# Mutating an antibody Fv against a DUF1330 domain-containing protein

The target is a DUF1330 domain-containing protein from Reichenbachiella sp.: MEKVILVVLATINPLEKEAANHYMTQANEMFKSVGAKPLYKYPLEKQFIGKLNIQMTAAIEFPNQKSFDAVFESEAYQQLIPDREKGFSFLNAYISKPAAK

The starting Fv, numbered sequentially along each chain: VH: EVQLQESGPSLVKPSQTLSLTCSVTGDSITIFTWSWIRKFPGNKLEYMGYINSSGSTKYHPSLKSRISITRDTSKNQYYLQLNSVTTEDTATYYCARGLGIYWGQGTSVTVSS VL: DIVLTQSPATLSVTPGDSVSLSCRASQSVGSSLHWYQQKSHESPRLLIKYATRSNSGIPSRFSGSGSGTDFTLSINSVETEDFGMYFCQQSSNFPYTFGGGTKLEIK

The predicted pose of the binder on its target:
């Protein structure tokens, strides 16, 4: 019913690019399998204001809370966590909702 | 709200098969991963295994020869079978979603002659 | 199997005290470490997931910290309803395993 937005800020660990790529490929396939769709994905070329050095940002829209939970509770996602943790020197993910009408 | 409820016998004789049912309301069992977890006397917890949304299972290696987790999607239920039980299988058995985000009430099972 | 060692086994406190419960893993589990509470005659309740994330509906006096092998559950200003058992669980490697628990009891 109410859509769920996942917002990600990330920097790839240059020593673990294979792990980062495996995580992103497999996670995106899981997102697609529950009807989630990307809203945006941008590389971040220059820091304009602030102190965090982030390489990329993305947002993914999930159809509802159940589809979100089904992915992130799944055993398949659990098996990706080691690759997520070693493949990214920084990764924050935020849960949000669509803007008010 | 997700609710899980275990049912089955409270007493099983050694060498028999323990069979338990988890009835799930509030969610379809085809969406999430569903698990069986047991708590031994002395407060030791064991994650026995799961059945995932596609119906695939994974079992604790120490139980692999004796355990089966199955489901009936039309009844929204999933099941535990544990063969050849011994007194060491005496425990409170819980069904749970995933790792334990929601838990059933628990059912006490004693294995005794 | 990854062994989780919880300490202390028993912690006796007065309501209002702040406490810390320890969980140590036999090898790194990254951030895949979760905390559960189990009161007498109740089922376990998930408090903290992935080391630091509070589960929905959990009072703010519960917080988690740590990564890798050393993890802490902190309870700021223990309330009478907090007494019971606390368990950690790792989900880094199957089989997923639990710690032996810490009993939080009234002094």
């Amino acid at each position: 019913m109410e859509k769920v937005i996942l917002v990600v800020l990330a920097t790839i660990n240059p020593l673990e690019k294979e792990a980062a790529n495996h995580y992103m490929t497999q996670a995106n396939e899981m997102f697609k399998s529950v009807g989630a769709k990307p809203l945006y994905k941008y590389p971040l070329e220059k820091q304009f204001i602030g102190k965090l050095n982030i390489q990329m940002t993305a947002a993914i829209e999930f159809p509802n809370q159940k589809s979100f939970d089904a992915v992130f509770e799944s055993e398949a996602y659990q098996q990706l966590i080691p690759d997520r943790e070693k493949g990214f020197s920084f990764l924050n993910a935020y849960i949000s909702k669509p803007a008010a009408k | 709200e997700v609710q899980l409820q275990e049912s089955g016998p409270s007493l099983v004789k050694p060498s028999q098969t323990l069979s338990l049912t988890c009835s799930v309301t509030g969610d379809s069992i085809t969406i999430f991963t569903w698990s069986w977890i047991r708590k031994f006397p002395g407060n030791k917890l064991e994650y026995m295994g799961y059945i995932n949304s596609s119906g695939s299972t994974k079992y604790h290696p120490s139980l692999k020869s004796r355990i089966s987790i199955t489901r009936d999607t039309s009844k929204n239920q999933y099941y535990l079978q544990l063969n050849s039980v011994t007194t060491e299988d005496t425990a409170t058995y819980y069904c749970a979603r995933g790792l334990g985000i929601y838990w059933g009430q628990g059912t006490s099972v004693t294995v005794s002659s | 199997d990854i062994v989780l060692t919880q300490s202390p086994a028993t912690l006796s406190v007065t309501p209002g005290d702040s406490v810390s419960l320890s969980c140590r893993a036999s090898q790194s589990v990254g951030s895949s470490l979760h905390w559960y509470q189990q009161k007498s005659h109740e089922s376990p309740r998930l408090l903290i997931k992935y080391a630091t994330r509070s589960n929905s509906g959990i009072p703010s006096r519960f917080s988690g910290s740590g990564s890798g092998t050393d993890f802490t559950l902190s309870i700021n200003s223990v309330e009478t309803e907090d007494f019971g058992m606390y368990f950690c669980q790792q989900s880094s490697n199957f089989p997923y395993t639990f710690g032996g628990g810490t009993k939080l009891e009234i002094k």

All structures and binding effects described here are computed, not measured.

## 1. Light-chain S91T

The predicted affinity with light-chain S91T trails far behind that of the starting design, which remains the incumbent (the best design so far). Ser91, in CDR-L3, hydrogen-bonds to target Gln78, whereas threonine only grazes it. Threonine still has a hydroxyl, so its extra methyl group may be keeping that hydroxyl from lining up.

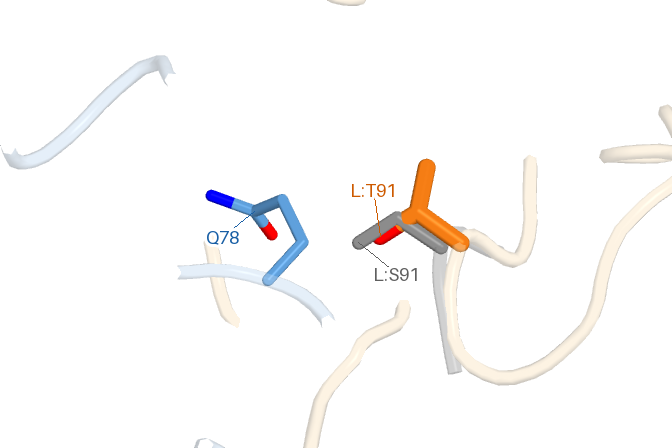
Light-chain S91T beside target Gln78, with the old side chain in gray, the new one in orange and the target in blue. These views use one predicted model apiece and draw its polar contacts as dashes; some don't hold up in repeat predictions, and the text doesn't count them.

## 2. Heavy-chain R97I

As long as heavy-chain R97I is included, the binder is expected to underperform the incumbent by a wide margin. Arg97, in CDR-H3, forms a salt bridge with target Glu73. Isoleucine has neither the charge nor the reach for that, and the mutant cannot be reliably placed on the target. The charge pair looks like an anchor, and Arg97 stays.

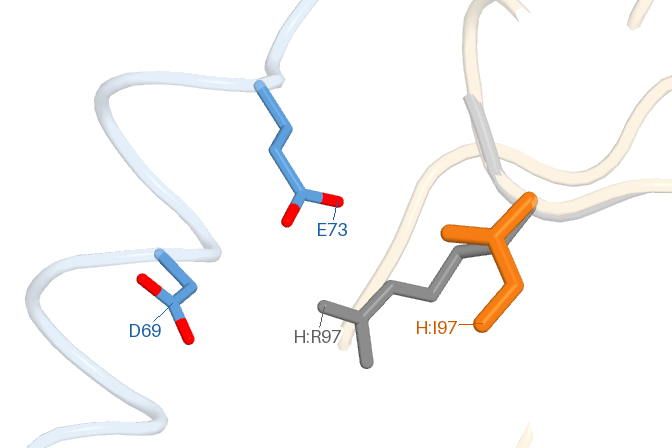
Heavy-chain R97I laid onto the incumbent's pose, near target Asp69 and Glu73.

## 3. Light-chain S31W

Swapped into the incumbent, light-chain S31W severely impairs predicted binding and is dropped. Ser31, in CDR-L1, hydrogen-bonds to target Glu85 through both its backbone and its side chain. The tryptophan mutant has no dependable binding geometry, so its contacts are unknown. Possibly the bulky indole cannot fit where a small hydroxyl approaches the carboxylate.

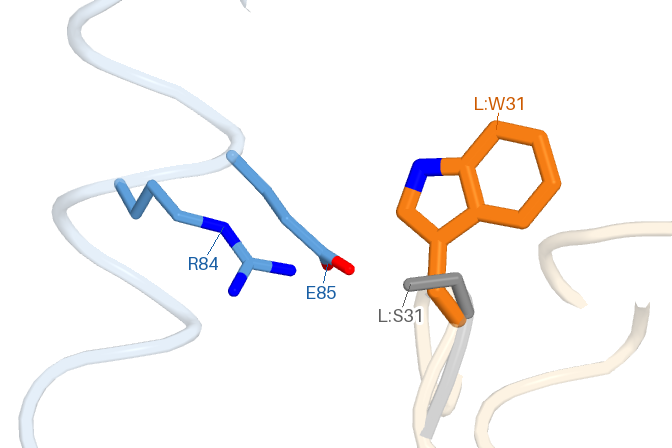
Light-chain S31W superimposed on the incumbent's pose, near target Arg84 and Glu85.

## 4. Heavy-chain I31T

Next is the binder carrying heavy-chain I31T, which roughly matches the incumbent in modelled binding. This CDR-H1 residue only brushes target Lys66 and Ala70, whether it is isoleucine or threonine. With so little contact, a more polar side chain seems to have little to gain or lose. The incumbent keeps Ile31.

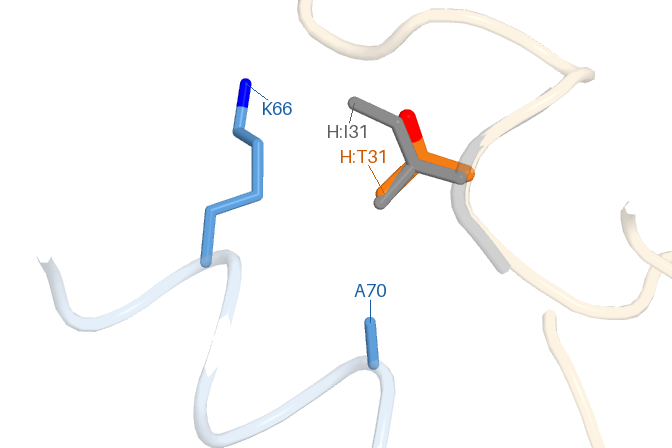
Heavy-chain I31T with target Lys66 and Ala70.

## 5. Heavy-chain T33D

Carrying heavy-chain T33D, the binder is predicted to form a stronger interaction with the target than the incumbent does. Thr33, in CDR-H1, hardly reaches target Glu75. Aspartate settles against target Ser74 and hydrogen-bonds to the backbone of Glu75.

You might expect an acid to be repelled so close to target Glu73 and Glu75. However, a carboxylate is a good acceptor for a backbone NH, and that bond plausibly outweighs the repulsion. This mutant becomes the incumbent.

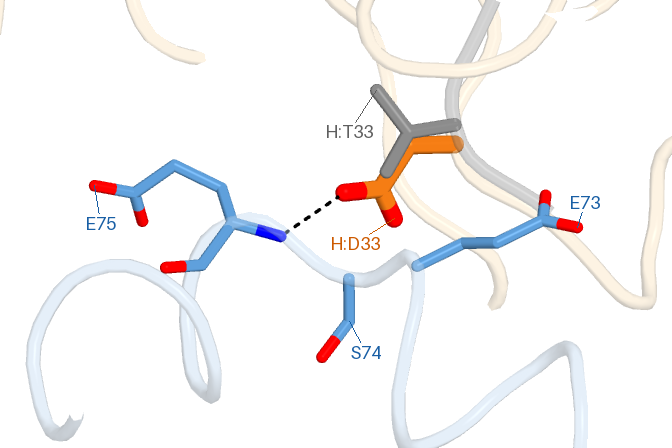
Heavy-chain T33D with target Glu73, Ser74 and Glu75.

## 6. Light-chain S31Q

With light-chain S31Q in place, predicted binding falls. The backbone hydrogen bond to target Glu85 survives, but the one from the serine side chain goes. Glutamine can donate hydrogen bonds too, so the trouble is probably its length. Together with S31W, this suggests that the position suits a small residue, and Ser31 stays.

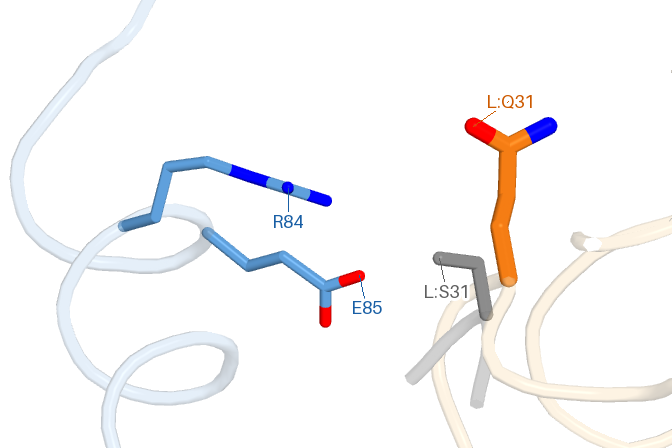
Light-chain S31Q with target Arg84 and Glu85.

## 7. Light-chain S92W

The computed affinity conferred by light-chain S92W exceeds that of the incumbent. Ser92, in CDR-L3, makes only glancing contact with target Gln79 and Pro82. Tryptophan lies across Ile81, Pro82 and Glu85 on a target helix, where the isoleucine and proline offer nonpolar surface well suited to a broad ring.

Elsewhere, heavy-chain Ile31 comes to rest against target Lys66, while light-chain Ser31 loses its hydrogen bonds to Glu85. The added packing apparently more than pays for that loss. S92W is carried forward alongside heavy-chain T33D.

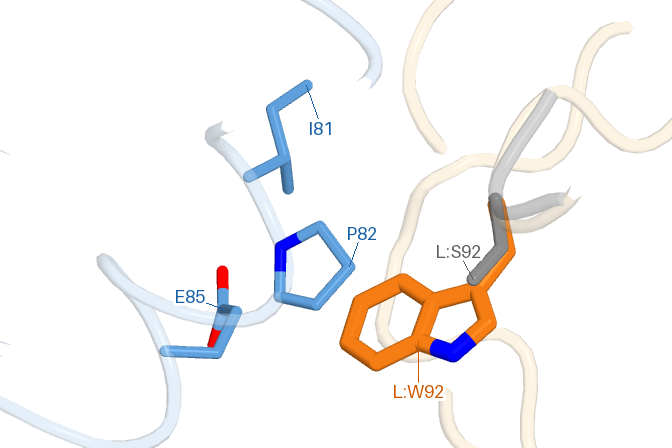
Light-chain S92W with target Ile81, Pro82 and Glu85.

## 8. Light-chain S91F

With light-chain S91F included, the binder is expected to underperform the incumbent. Phenylalanine leans on target Gln78 but cannot replace serine's hydrogen bond to it, and light-chain Tyr50 loses its packing against target Ile81. Both threonine and phenylalanine give up that hydrogen bond and both fare worse, which points to a need for a small, precisely placed hydroxyl. Ser91 is retained.

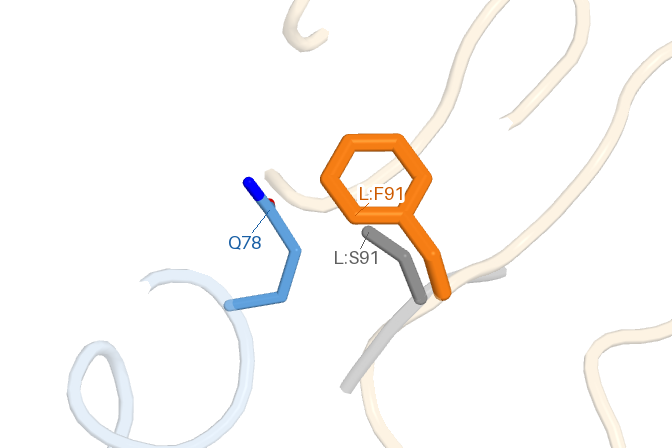
Light-chain S91F with target Gln78.

## 9. Heavy-chain L99D

Introduced into the incumbent, heavy-chain L99D sharply weakens modelled binding and is discarded. Leu99, in CDR-H3, only skims target Gln78 in this incumbent, yet the mutant yields no trustworthy complex. That light contact does not explain so large a drop. One possibility is that aspartate brings an unpaired negative charge near target Glu73, without the kind of backbone partner that heavy-chain Asp33 finds.

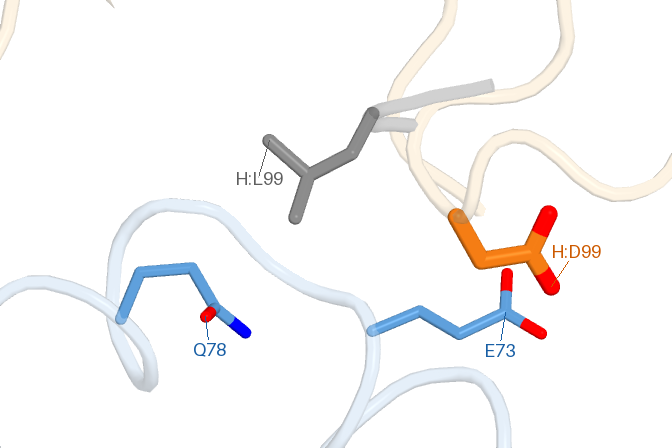
Heavy-chain L99D laid onto the incumbent's pose, near target Glu73 and Gln78.

## 10. Heavy-chain I31T

Here is heavy-chain I31T again, now in the updated background, and it is predicted to bind about as well as the incumbent. This time Ile31 starts out packed against target Lys66, and threonine keeps that contact. Either beta-branched side chain seems adequate for it, so the incumbent is unchanged.

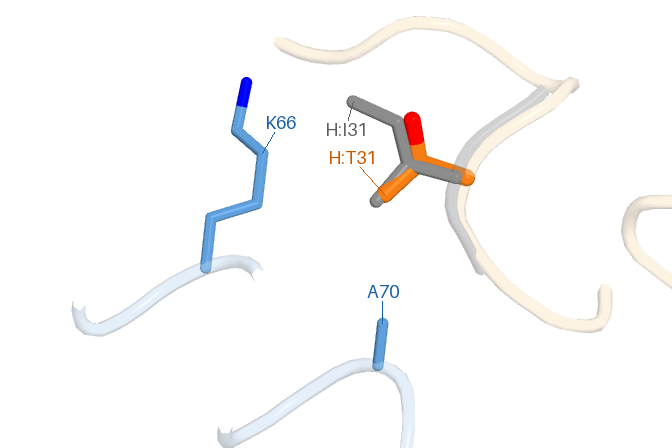
Heavy-chain I31T beside target Lys66 and Ala70.

## 11. Heavy-chain F32G

Carrying heavy-chain F32G, the binder has a far weaker computed interaction with the target than the incumbent has. Phe32, in CDR-H1, spreads over target Lys66, Asp69, Ala70 and Glu73, along one face of a helix. With glycine, no convincing bound arrangement emerges. Losing the ring probably removes a central packing surface, and glycine may also loosen the loop. Phe32 stays.

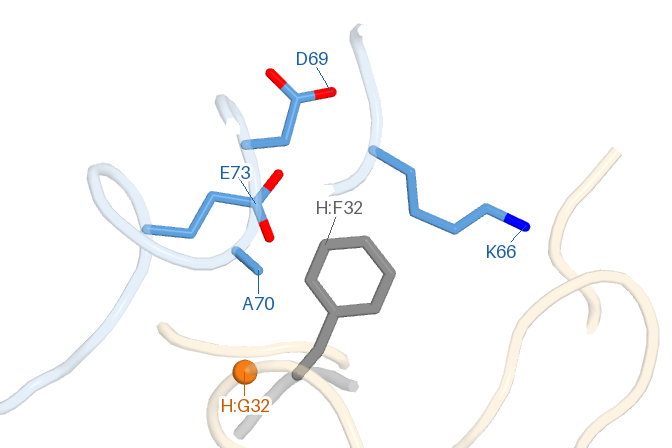
Heavy-chain F32G superimposed on the incumbent's pose, with target Lys66, Asp69, Ala70 and Glu73.

## 12. Light-chain Y50R

With light-chain Y50R in place, modelled binding drops. In the incumbent, this CDR-L2 tyrosine hydrogen-bonds to target Gln78 and rests against Ile81, while arginine finds no lasting contact with the target. A positive charge can look attractive against an acid-rich site, but the partners here are a neutral amide and a hydrocarbon, which appear to suit tyrosine better. The mutation is not kept.

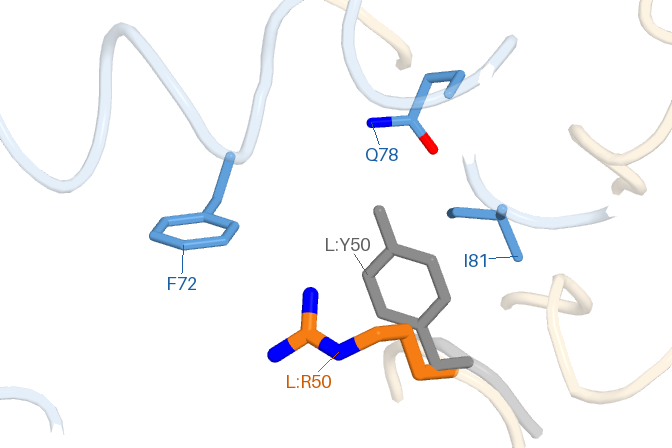
Light-chain Y50R with target Phe72, Gln78 and Ile81.

## 13. Light-chain Y96R

The affinity conferred by light-chain Y96R is predicted to exceed the incumbent's. Tyr96, in CDR-L3, hydrogen-bonds to target Glu75 and sits against it, whereas arginine forms a salt bridge with it. Light-chain Phe94 also gains packing against Glu75, while heavy-chain Lys58 loses its own salt bridge to that residue.

In effect, Glu75 changes charged partners. The gain may come from a better-placed charge pair, the added packing, or both. Unlike the arginine at light-chain position 50, this one engages a carboxylate. Y96R joins the incumbent.

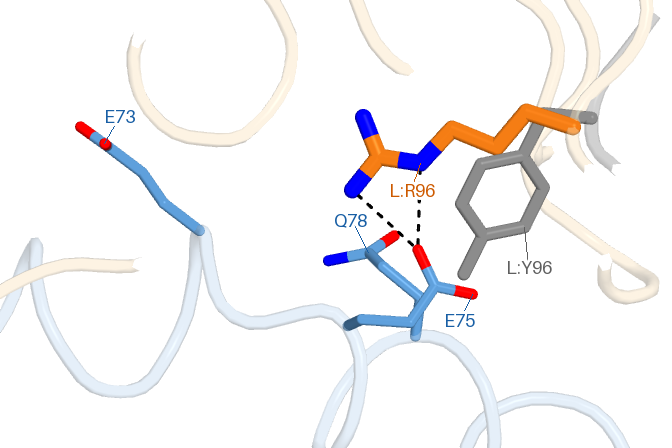
Light-chain Y96R with target Glu73, Glu75 and Gln78.

## 14. Heavy-chain F32Y

As long as it includes heavy-chain F32Y, the binder is expected to track the incumbent closely. Tyrosine holds on to target Asp69 and Ala70 but lacks phenylalanine's packing against Lys66 and Glu73. Set beside the glycine result, this suggests that having an aromatic ring on the helix matters more than its exact footprint. With no clear gain, Phe32 remains.

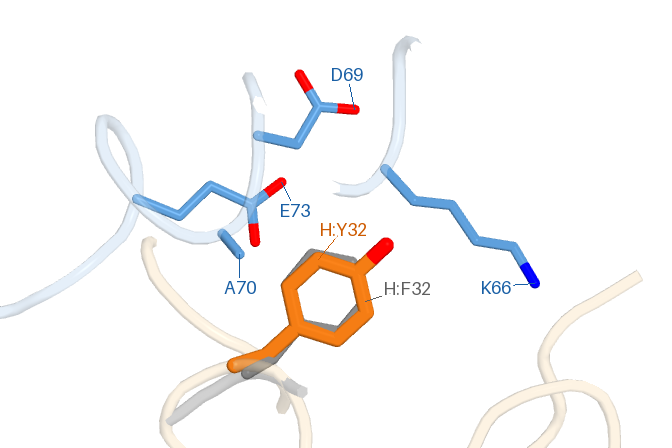
Heavy-chain F32Y with target Lys66, Asp69, Ala70 and Glu73.

## 15. Light-chain F94Y

Swapped into the incumbent, light-chain F94Y leaves predicted binding essentially unaltered. Either ring at this CDR-L3 position lies against target Glu75, and the new hydroxyl finds no hydrogen-bond partner on the target. Heavy-chain Gly26 regains a backbone hydrogen bond to target Lys66 that the starting design has, but with no evident benefit. Phe94 is retained.

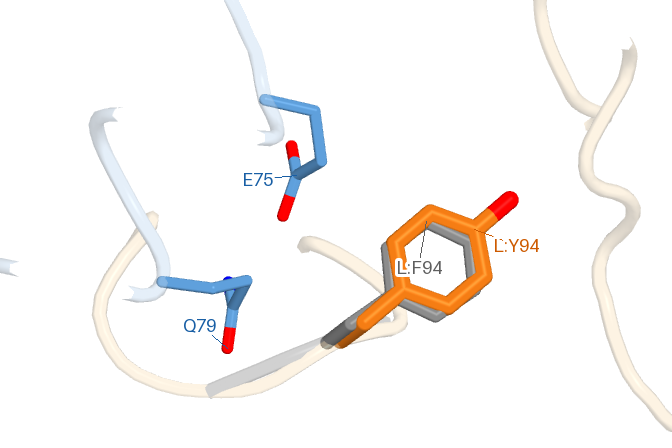
Light-chain F94Y with target Glu75 and Gln79.

## 16. Heavy-chain I101H

Now take the binder carrying heavy-chain I101H, which is about even with the incumbent in computed binding. Ile101, in CDR-H3, sits against target Glu73, and histidine does the same. An imidazole could in principle bond to the carboxylate, but here it seems to serve only as packing surface. Ile101 stays.

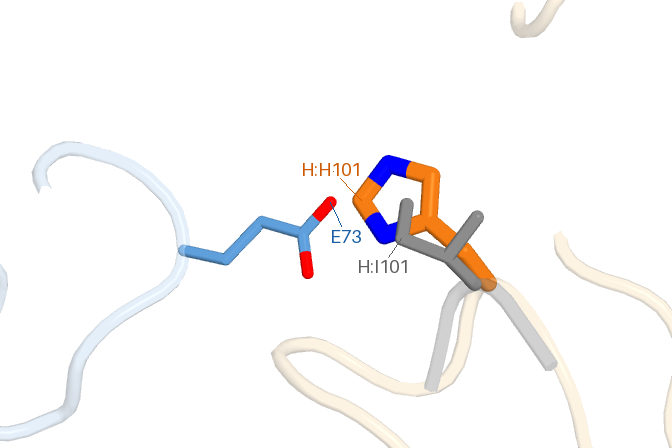
Heavy-chain I101H with target Glu73.

## 17. Heavy-chain I31S

Carrying heavy-chain I31S, the binder forms a predicted interaction about as strong as the incumbent's. Serine gives up isoleucine's packing against target Lys66 and only just reaches Ala70. Since threonine is also neutral here, that packing probably contributes little. The mutation is not adopted.

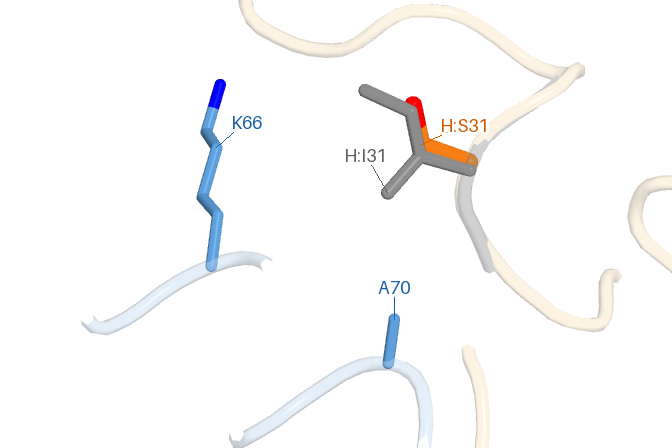
Heavy-chain I31S with target Lys66 and Ala70.

## The resulting design

The best design overall combines heavy-chain T33D with light-chain S92W and Y96R. It is predicted to bind far better than the starting Fv, and its interface is modelled with confidence.

Its sequence: VH: EVQLQESGPSLVKPSQTLSLTCSVTGDSITIFDWSWIRKFPGNKLEYMGYINSSGSTKYHPSLKSRISITRDTSKNQYYLQLNSVTTEDTATYYCARGLGIYWGQGTSVTVSS VL: DIVLTQSPATLSVTPGDSVSLSCRASQSVGSSLHWYQQKSHESPRLLIKYATRSNSGIPSRFSGSGSGTDFTLSINSVETEDFGMYFCQQSWNFPRTFGGGTKLEIK

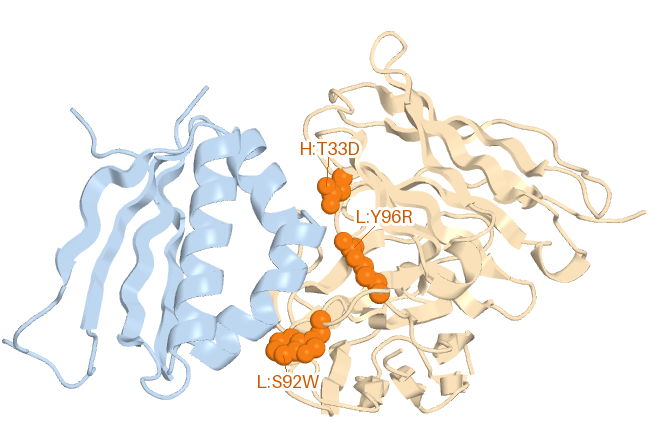
The whole final complex, with the target in pale blue, the binder in pale orange and the side chains from heavy-chain T33D and light-chain S92W and Y96R as orange spheres.

## What this target wants from a binder

The site is a mostly helical, acid-rich stretch from target Lys66 to Glu85. The predictions favor positive charge where it meets a carboxylate directly, as heavy-chain Arg97 does with target Glu73 and light-chain Arg96 with Glu75. They also favor short, well-placed polar groups: heavy-chain Asp33 at the backbone of target Glu75, and light-chain Ser91 at Gln78. Heavy-chain Asp27 pairs with target Lys66 and heavy-chain Tyr50 lies against Glu75, though neither is tested by mutation.

Aromatic rings appear to supply the main packing. The models prefer phenylalanine or tyrosine at heavy-chain position 32 over target Asp69 and Ala70, tryptophan at light-chain 92 across Ile81 and Pro82, and tyrosine at light-chain 50 beside Gln78. Heavy-chain positions 31 and 101 and light-chain 94 tolerate the substitutions tried, without clear gain.

The predictions argue against removing the charge of heavy-chain Arg97 or the ring of heavy-chain Phe32, enlarging light-chain Ser31 or Ser91, and placing aspartate at heavy-chain 99 or arginine at light-chain 50. Aspartate and arginine each help predicted binding at one position and hurt it at another, so choose a charged residue by the partner it can reach, rather than by the overall charge of the site.